# Antibody mutations at the surface of a Haloarculaceae Rec domain

A phenylalanine, flanked on its helix by leucines, marks one face of the Rec domain from Haloarculaceae. Nearby lie a short glycine-rich loop and a helical stretch carrying several charged side chains. This surface is the target for a series of antibody Fv variants. Every structure here is computed, and every statement about binding is inferred from those models rather than measured.

Target sequence: MADTIAVLLVDEDTDVLELTQTFLELEDDTISVTTETSARDALDRLESESFDCVVSDYSMPSMSGIEFLQEVRDRVPGLPFFFFTGKDREEVETEAGDIEITGHVRKGTGTERYGELADEIRSAVERS

Starting antibody: VH: QITLKESGPTLVKPTQTLTLTCTVSGFSLTEYFVHWIRQPPGKALEWLGVIGYRGKKHYNAAFMSRLTITKDNSKNQVVLTMNNMDPVDTATYYCARPGEGYSGLEYWGQGTLVTVSS VL: DIQMTQSPSSLSASVGDRVTITCKASQDILFLLAWYQQKPGKAPKLLIYDASNRATGVPDRFSGSGYGTDFTFTISSLQPEDIATYFCQQSFFHVYTFGQGTKLEIK

A model of the two together, with the target as the first chain:
């Protein structure tokens, strides 16, 4: 019996959600992804279900990625939280200020980014 | 300015090993995949394989027993090695890179024709 | 491996005609399909990425559509300079494959 890593994936682009879920689950069959298209719906789900990790887009129109991170930290302190975004780490960290981010993986071409993301998720969950 | 350029021998004898080098400029091999593709004269494009920014490799199953792709990030070089060449391997060989944010191959080298004959 | 089947293998059309080429994948590849134009002696040129997006500098007479397994490439009004071979290519997951190509000629 394999231990399942429950991931909450948040991005307003449904094509990105489908691609990322598909590739994460293909990269590591212990990862099980639940998707949401808005930060608000993701927060509602966090209040009713348990997750091992959150992966979020940074640029979301109704609630920014940083605002979403703060809301997640308020509800589940210490929950691994990753940005998966087209923005560089330095750019995200500049906007975040003192808020701690578990990790950052840049969206890119091909499948290596999804392998990197899966490895980072597994490492962070094993440490928590 | 993004460029890729293939270099290596243009004539190889049957059973010999082909080594081709793709020299890249205008981008970092630590951030982009580089693919190898070939095209026999008058025939379809054949994808050979890819090396990713973290060095992970994937190969076309038809060639994987004799194909190796490596790279040297500091020299901006990606190297294709293909063992046991045969006349059917005569083709133009290309290296290529995906576009920004998508997997379609936007940047191609000019290609180098490799002829395999005795 | 995922097989890509293009139809037709060759095509003759007149300047101004609407030209349609199809590509069928042996399994679901989402939107991960590209279209290339190749002229004799030249490297392929990317025209369409992610099924429907034109690459930079590609004229708007070229378009693509599709999702899953069935994909279509269209030239809305054929121009003399569009004589070429056209290839589709899937990029689903780790291993990529090209279609066998469609040779386009002007009548």
């Amino acid at each position: 019996m394999a231990d399942t890593i429950a991931v909450l994936l948040v991005d307003e682009d449904t094509d990105v959600l489908e691609l990322t879920q598909t590739f994460l689950e293909l990269e590591d069959d212990t990862i099980s992804v639940t998707t949401e298209t808005s930060a608000r719906d993701a927060l509602d789900r966090l209040e009713s279900e348990s997750f091992d990790c959150v992966v979020s887009d940074y640029s979301m129109p109704s609630m920014s990625g940083i605002e979403f991170l703060q809301e997640v930290r308020d509800r589940v302190p210490g929950l691994p939280f990753f940005f998966f975004t087209g923005k560089d780490r330095e750019e995200v960290e500049t906007e975040a200020g003192d808020i701690e981010i578990t990790g950052h993986v840049r969206k890119g071409t091909g499948t290596e980014r999804y392998g990197e993301l899966a490895d980072e998720i597994r490492s962070a969950v094993e440490r928590s | 300015q993004i460029t890729l350029k293939e270099s290596g021998p243009t004539l190889v004898k049957p059973t010999q090993t082909l080594t081709l080098t793709c020299t890249v400029s205008g981008f970092s091999l630590t951030e982009y995949f580089v693919h190898w593709i070939r095209q026999p004269p008058g025939k379809a494009l054949e994808w050979l394989g890819v090396i990713g920014y973290r060095g992970k490799k994937h190969y076309n199953a038809a060639f994987m027993s004799r194909l190796t792709i490596t790279k040297d990030n500091s020299k901006n070089q990606v190297v294709l090695t293909m063992n046991n060449m045969d006349p059917v391997d005569t083709a133009t060989y290309y290296c290529a890179r995906p576009g920004e944010g998508y997997s379609g191959l936007e940047y191609w080298g000019q290609g180098t024709l490799v002829t395999v004959s005795s | 491996d995922i097989q890509m089947t293009q139809s037709p293998s060759s095509l003759s059309a007149s300047v101004g005609d609407r030209v349609t080429i199809t590509c069928k994948a042996s399994q679901d590849i989402l939107f991960l399909l590209a279209w290339y134009q190749q002229k004799p002696g030249k490297a392929p040129k990317l025209l369409i990425y992610d099924a429907s997006n034109r690459a930079t500098g590609v004229p708007d007479r070229f378009s693509g559509s599709g999702y899953g397994t069935d994909f279509t490439f269209t030239i809305s009004s054929l121009q003399p300079e569009d004589i070429a071979t056209y290839f589709c290519q899937q990029s689903f997951f780790h291993v990529y494959t090209f279609g066998q190509g469609t040779k386009l000629e002007i009548k």

Residues are numbered sequentially along each chain, not by an antibody convention. In the starting model, the light chain covers target L19, F23 and L26, while the heavy chain meets the target stretch from R106 to E116. Each trial is compared with the parent sequence, the best design up to that point.

## Trial 1: heavy-chain R54Y + light-chain F93Y

Heavy-chain R54, in CDR-H2, lies against target E112 and E116. Light-chain F93, in CDR-L3, contacts target F23, L26, E27 and T111.

The pair comes out behind in the prediction and is dropped. No reliable pose emerges, so the new contacts are unknown. Losing a positive charge beside glutamates could be costly, as could adding a hydroxyl to a largely nonpolar contact.

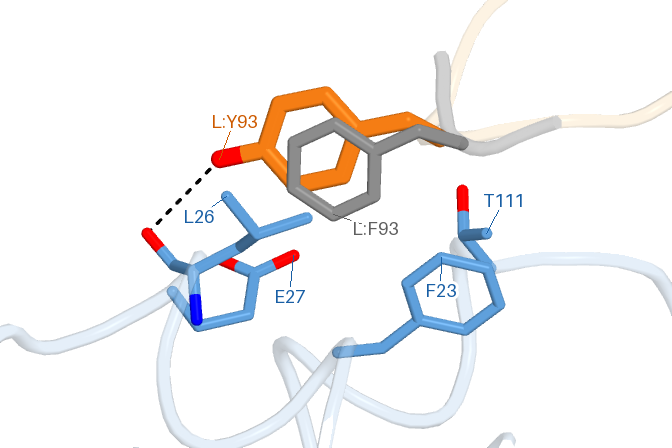
Light-chain F93Y beside target F23, L26, E27 and T111, with the old side chain gray, the new one orange and target residues blue. Dashes in these pictures mark polar contacts in a single prediction; the discussion ignores those that don't recur across predictions.

## Trial 2: heavy-chain G55H + light-chain F92T

Heavy-chain G55 only grazes target E112, whereas light-chain F92 rests on target T22, F23 and L26.

Predicted binding is far weaker, and the parent sequence stays. The variant cannot be placed with confidence. Threonine is probably too small and polar to replace the ring against the helix, although the histidine may contribute to the loss.

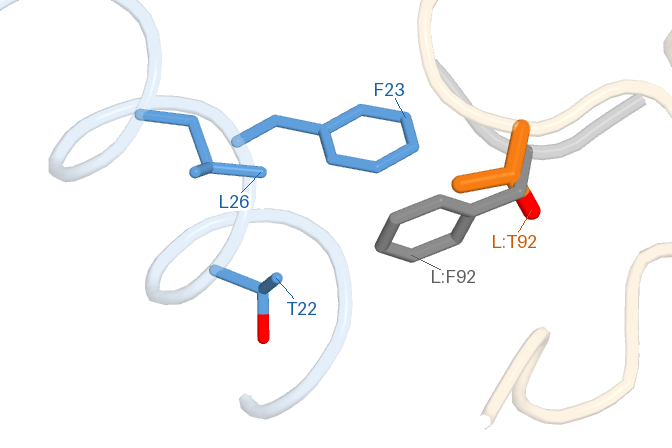
Light-chain F92T, overlaid on the parent's pose, with target T22, F23 and L26.

## Trial 3: heavy-chain Y102H + light-chain F93K

Heavy-chain Y102, in CDR-H3, brushes target T109. Light-chain F93 still sits against the patch around target F23 and L26.

This variant underperforms in silico and is set aside, again without a dependable pose. A charged lysine plausibly suits that greasy patch poorly, but its effect cannot be separated from the histidine's.

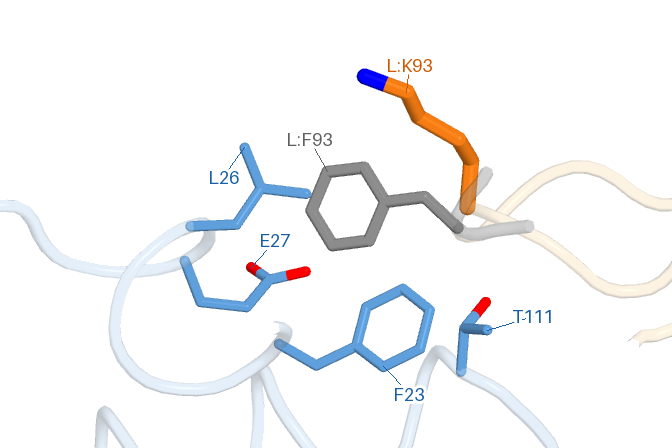
Light-chain F93K with target F23, L26, E27 and T111.

## Trial 4: heavy-chain P98D + light-chain F93P

Heavy-chain P98, in CDR-H3, leans on target T109, and light-chain F93 spans target F23, L26, E27 and T111.

Together the mutations are predicted to improve binding, and both enter the parent sequence. Heavy-chain D98 contacts target T109 and G110, while light-chain P93 keeps target F23 and T111. The antibody shifts: heavy-chain K56 gains a salt bridge to target E27, and light-chain Y67 loses its hydrogen bond to target E18. Proline, compact and nonpolar, may let the loops settle differently, though either mutation could drive the move.

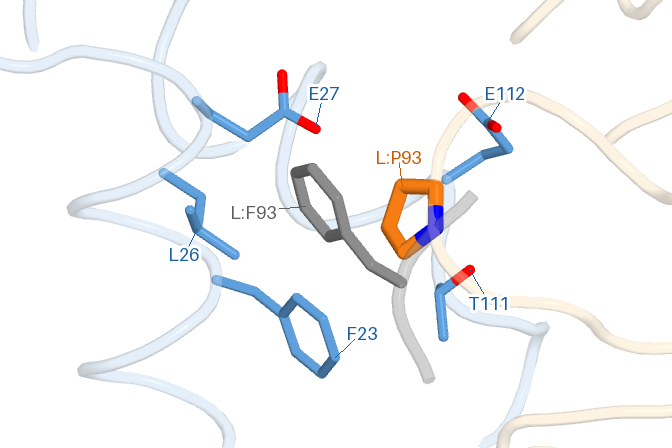
Light-chain F93P with target F23, L26, E27, T111 and E112.

## Trial 5: heavy-chain F33D + heavy-chain Y102Q

In the shifted pose, heavy-chain F33, in CDR-H1, presses against target E112, R113 and E116. Heavy-chain Y102 now reaches target L19.

The variant comes out far ahead in the prediction and becomes the parent sequence. Heavy-chain D33 touches target E112, while heavy-chain Q102 retains target L19 and hydrogen-bonds to target Y114. Heavy-chain Y53 also gains packing with target R113 and a hydrogen bond to target E116. Removing bulky rings may allow a closer fit, since charge alone would not favor an aspartate beside a glutamate.

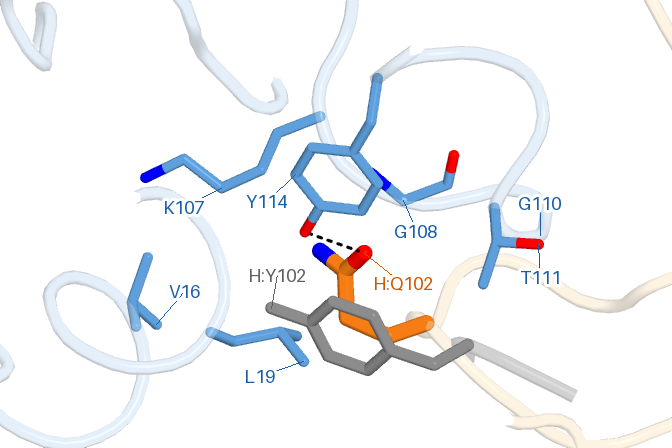
Heavy-chain Y102Q among target residues including L19, G108, G110 and Y114.

## Trial 6: heavy-chain Y32R + heavy-chain Y53N

Heavy-chain Y32 hydrogen-bonds to target R106 and rests on target T109. Heavy-chain Y53 lies across target E112, R113 and E116, hydrogen-bonding to the last.

The pair is predicted to impair binding and is not kept. Heavy-chain R32 still touches target T109 but brings a positive charge close to target R106. Heavy-chain N53 hydrogen-bonds to target R113 without the ring's broad contact. Repulsion and lost packing probably outweigh a new salt bridge between heavy-chain D33 and target R113.

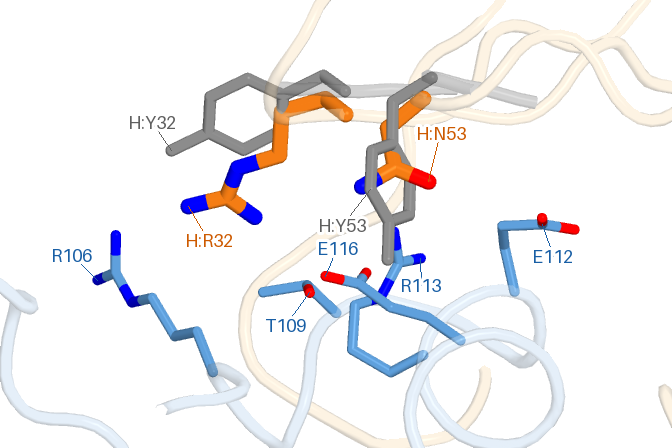
Heavy-chain Y32R + Y53N with target R106, T109, E112, R113 and E116.

## Trial 7: heavy-chain D98L + light-chain P93L

Heavy-chain D98 sits against target T109 and G110. Light-chain P93 touches target F23 and makes a backbone hydrogen bond to target T111.

The prediction is essentially level, so the parent sequence stands. Heavy-chain L98 keeps target T109, and light-chain L93 covers target F23 and L26. CDR-H2 gains backbone hydrogen bonds to target E112, while CDR-H3 loses bonds to target G110 and Y114. These changes may cancel, and leucine appears to be an acceptable nonpolar partner for the helix.

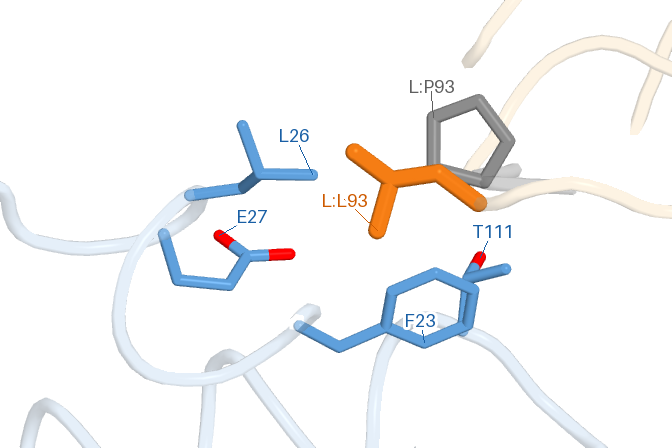
Light-chain P93L with target F23, L26, E27 and T111.

## Trial 8: heavy-chain E31I + light-chain Y96S

Heavy-chain E31, in CDR-H1, hydrogen-bonds through its backbone to target R113. Light-chain Y96, in CDR-L3, makes only glancing contact with target G110.

Predicted binding is about unchanged, and neither mutation is carried forward. Heavy-chain I31 preserves the backbone bond, while light-chain S96 has no consistent partner on the target. Neither original side chain seems to contribute much, which would explain the tolerance.

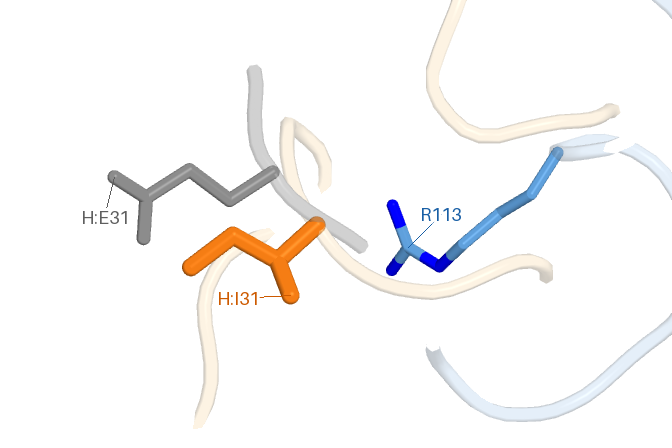
Heavy-chain E31I beside target R113.

## Trial 9: heavy-chain R54G + light-chain F92S

Heavy-chain R54 now lies along target E116 and forms a salt bridge with target D119. Light-chain F92 covers target T22 and F23.

The variant underperforms in silico by a wide margin and is discarded. Heavy-chain G54 offers only a backbone hydrogen bond to target E112, and light-chain S92 makes no lasting contact. Losing the salt bridge and the aromatic packing could both matter. As in trial 2, a large drop accompanies a small polar residue at light-chain position 92.

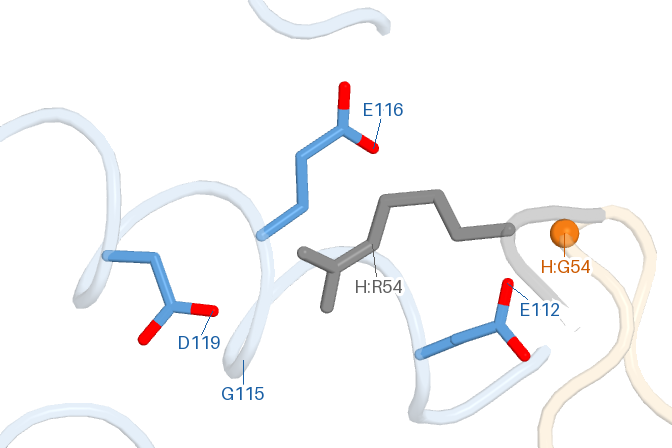
Heavy-chain R54G with target E112, G115, E116 and D119.

## Trial 10: light-chain H94Q + light-chain Y96H

Light-chain H94 nestles against target T111 and hydrogen-bonds to both it and target E27. Light-chain Y96 skims target G110.

Predicted binding is weaker, leaving the parent sequence in place. Neither new residue holds a steady contact, and light-chain P93 loses its backbone bond to target T111. Since light-chain position 96 appears tolerant in trial 8, the loss of H94 is the likelier cause. Glutamine can hydrogen-bond too, but may not reproduce the ring's geometry.

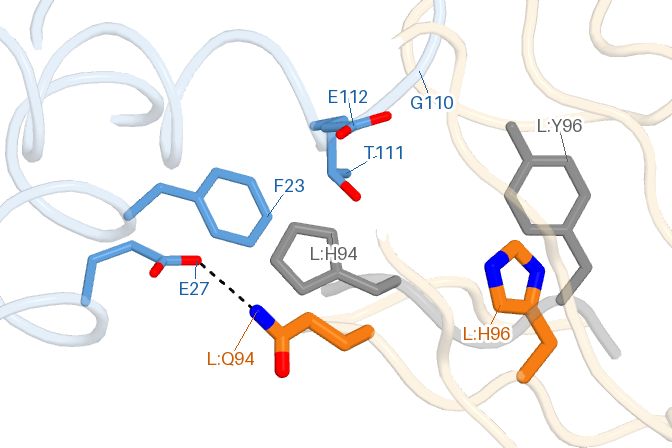
Light-chain H94Q + Y96H with target F23, E27, G110, T111 and E112.

## Trial 11: heavy-chain Q102S + light-chain F31W

Heavy-chain Q102 contacts target L19 and hydrogen-bonds to target Y114. Light-chain F31, in CDR-L1, lies over target D15 and L19.

The variant roughly ties with the parent sequence in silico and is not adopted. Heavy-chain S102 touches the target only lightly, while light-chain W31 extends the ring's reach to target E18. Either the added packing offsets the loss, or the glutamine's hydrogen bond is worth little.

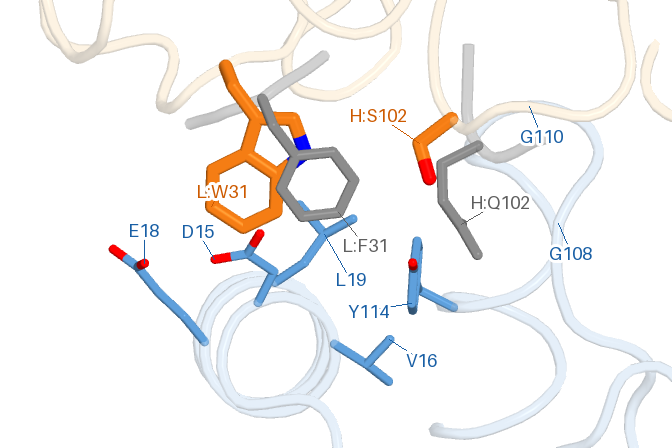
Heavy-chain Q102S + light-chain F31W with target residues including D15, E18, L19 and Y114.

## Trial 12: heavy-chain Q102A + light-chain F31L

The same residues change again: heavy-chain Q102, beside target L19 and Y114, and light-chain F31, over target D15 and L19.

This pair outperforms the parent sequence in silico and replaces it. Heavy-chain A102 just brushes target L19, Y114 and the loop, and light-chain L31 keeps only target D15. The contacts do not explain the gain. A small residue may simply fit more easily beside the target loop, and the bond to target Y114 appears dispensable.

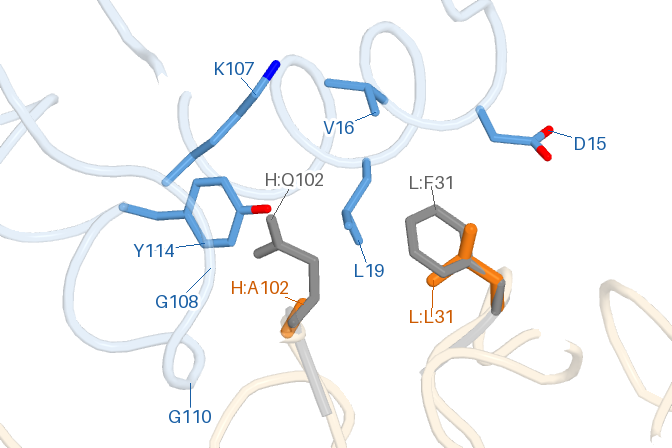
Heavy-chain Q102A + light-chain F31L with target residues including D15, L19, G108, G110 and Y114.

## Trial 13: heavy-chain R54Q + heavy-chain E100N

Heavy-chain R54 contacts target E116 and pairs with target D119. Heavy-chain E100, in CDR-H3, shares a backbone-to-backbone hydrogen bond with target T109.

The mutations come out behind in the prediction and are dropped. Heavy-chain Q54 keeps target E116 but, being neutral, forms no salt bridge. Heavy-chain N100 only grazes the loop, and heavy-chain G101 trades its backbone bond to target T109 for one to target G108. Both the missing charge pair and the altered loop pairing are plausible causes.

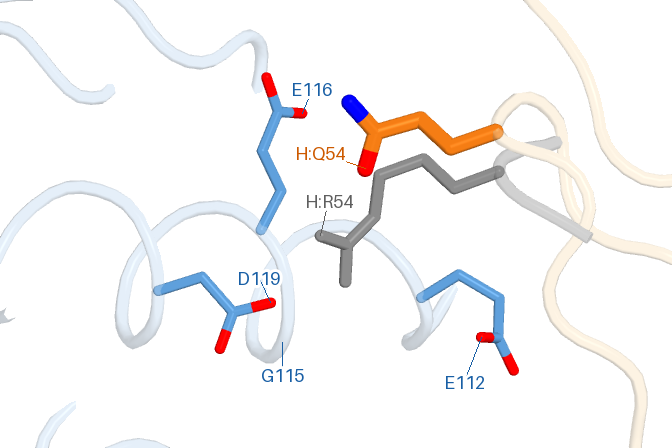
Heavy-chain R54Q with target E112, G115, E116 and D119.

## Trial 14: heavy-chain H58L + light-chain L30K

Heavy-chain H58, in CDR-H2, scarcely reaches target E112. Light-chain L30, in CDR-L1, fits against target E18, L19 and T22.

The combination is predicted to impair binding, so the parent sequence is retained. Heavy-chain L58 remains peripheral. Light-chain K30 keeps target L19 and forms a salt bridge with target E18 but gives up target T22, and heavy-chain contacts with target T109 and G110 are lost. The new charge pair probably does not repay the lost fit.

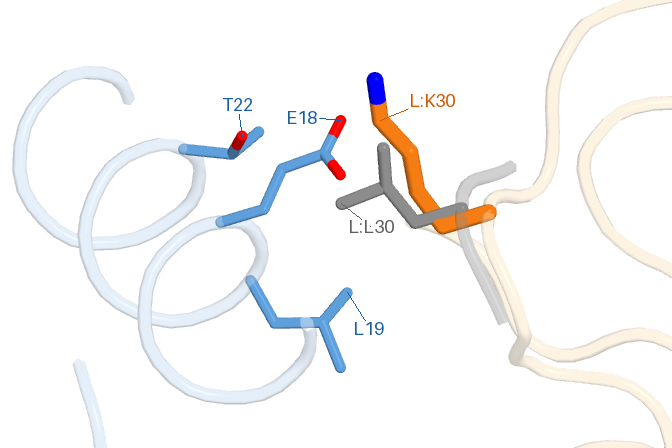
Light-chain L30K with target E18, L19 and T22.

## The resulting design

The best design is the trial 12 variant, which comes out far ahead of the start in the prediction and has a confidently modelled interface. Relative to the start, it carries heavy-chain F33D + P98D + Y102A and light-chain F31L + F93P.

Final antibody: VH: QITLKESGPTLVKPTQTLTLTCTVSGFSLTEYDVHWIRQPPGKALEWLGVIGYRGKKHYNAAFMSRLTITKDNSKNQVVLTMNNMDPVDTATYYCARDGEGASGLEYWGQGTLVTVSS VL: DIQMTQSPSSLSASVGDRVTITCKASQDILLLLAWYQQKPGKAPKLLIYDASNRATGVPDRFSGSGYGTDFTFTISSLQPEDIATYFCQQSFPHVYTFGQGTKLEIK

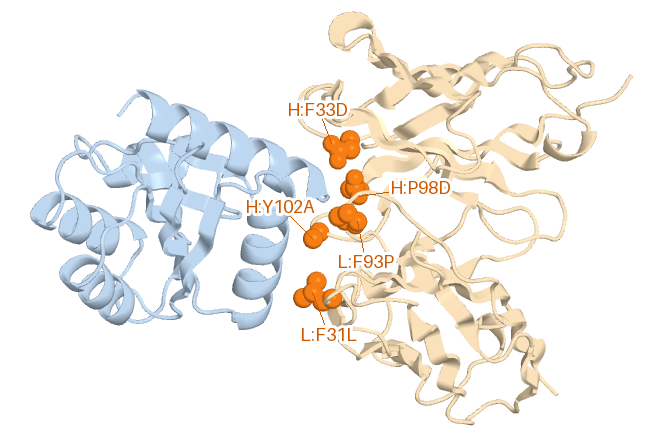
The final complex, with the target pale blue, the antibody pale orange and side chains that differ from the start as orange spheres.

## What this target wants from a binder

Because every trial pairs mutations, preferences at single positions remain inferences. Against target L19, T22, F23 and L26, the predictions favor a nonpolar light-chain surface: leucines at 30 and 32, phenylalanine at 92, and proline or perhaps leucine at 93. Light-chain H94 borders this patch with hydrogen bonds to target E27 and T111.

On the heavy chain, they favor Y32 beside target R106, Y53 across target E112, R113 and E116, and a positive R54 facing target D119. Heavy-chain E100 and G101 hold the target loop through their backbones. Smaller side chains at heavy-chain 33 and 102 are favored over the original pair of aromatic rings.

The predictions most strongly disfavor variants with small polar residues at light-chain 92. They also argue against lysine at light-chain 30 or 93, a positive charge beside target R106, and removing heavy-chain R54 or light-chain H94.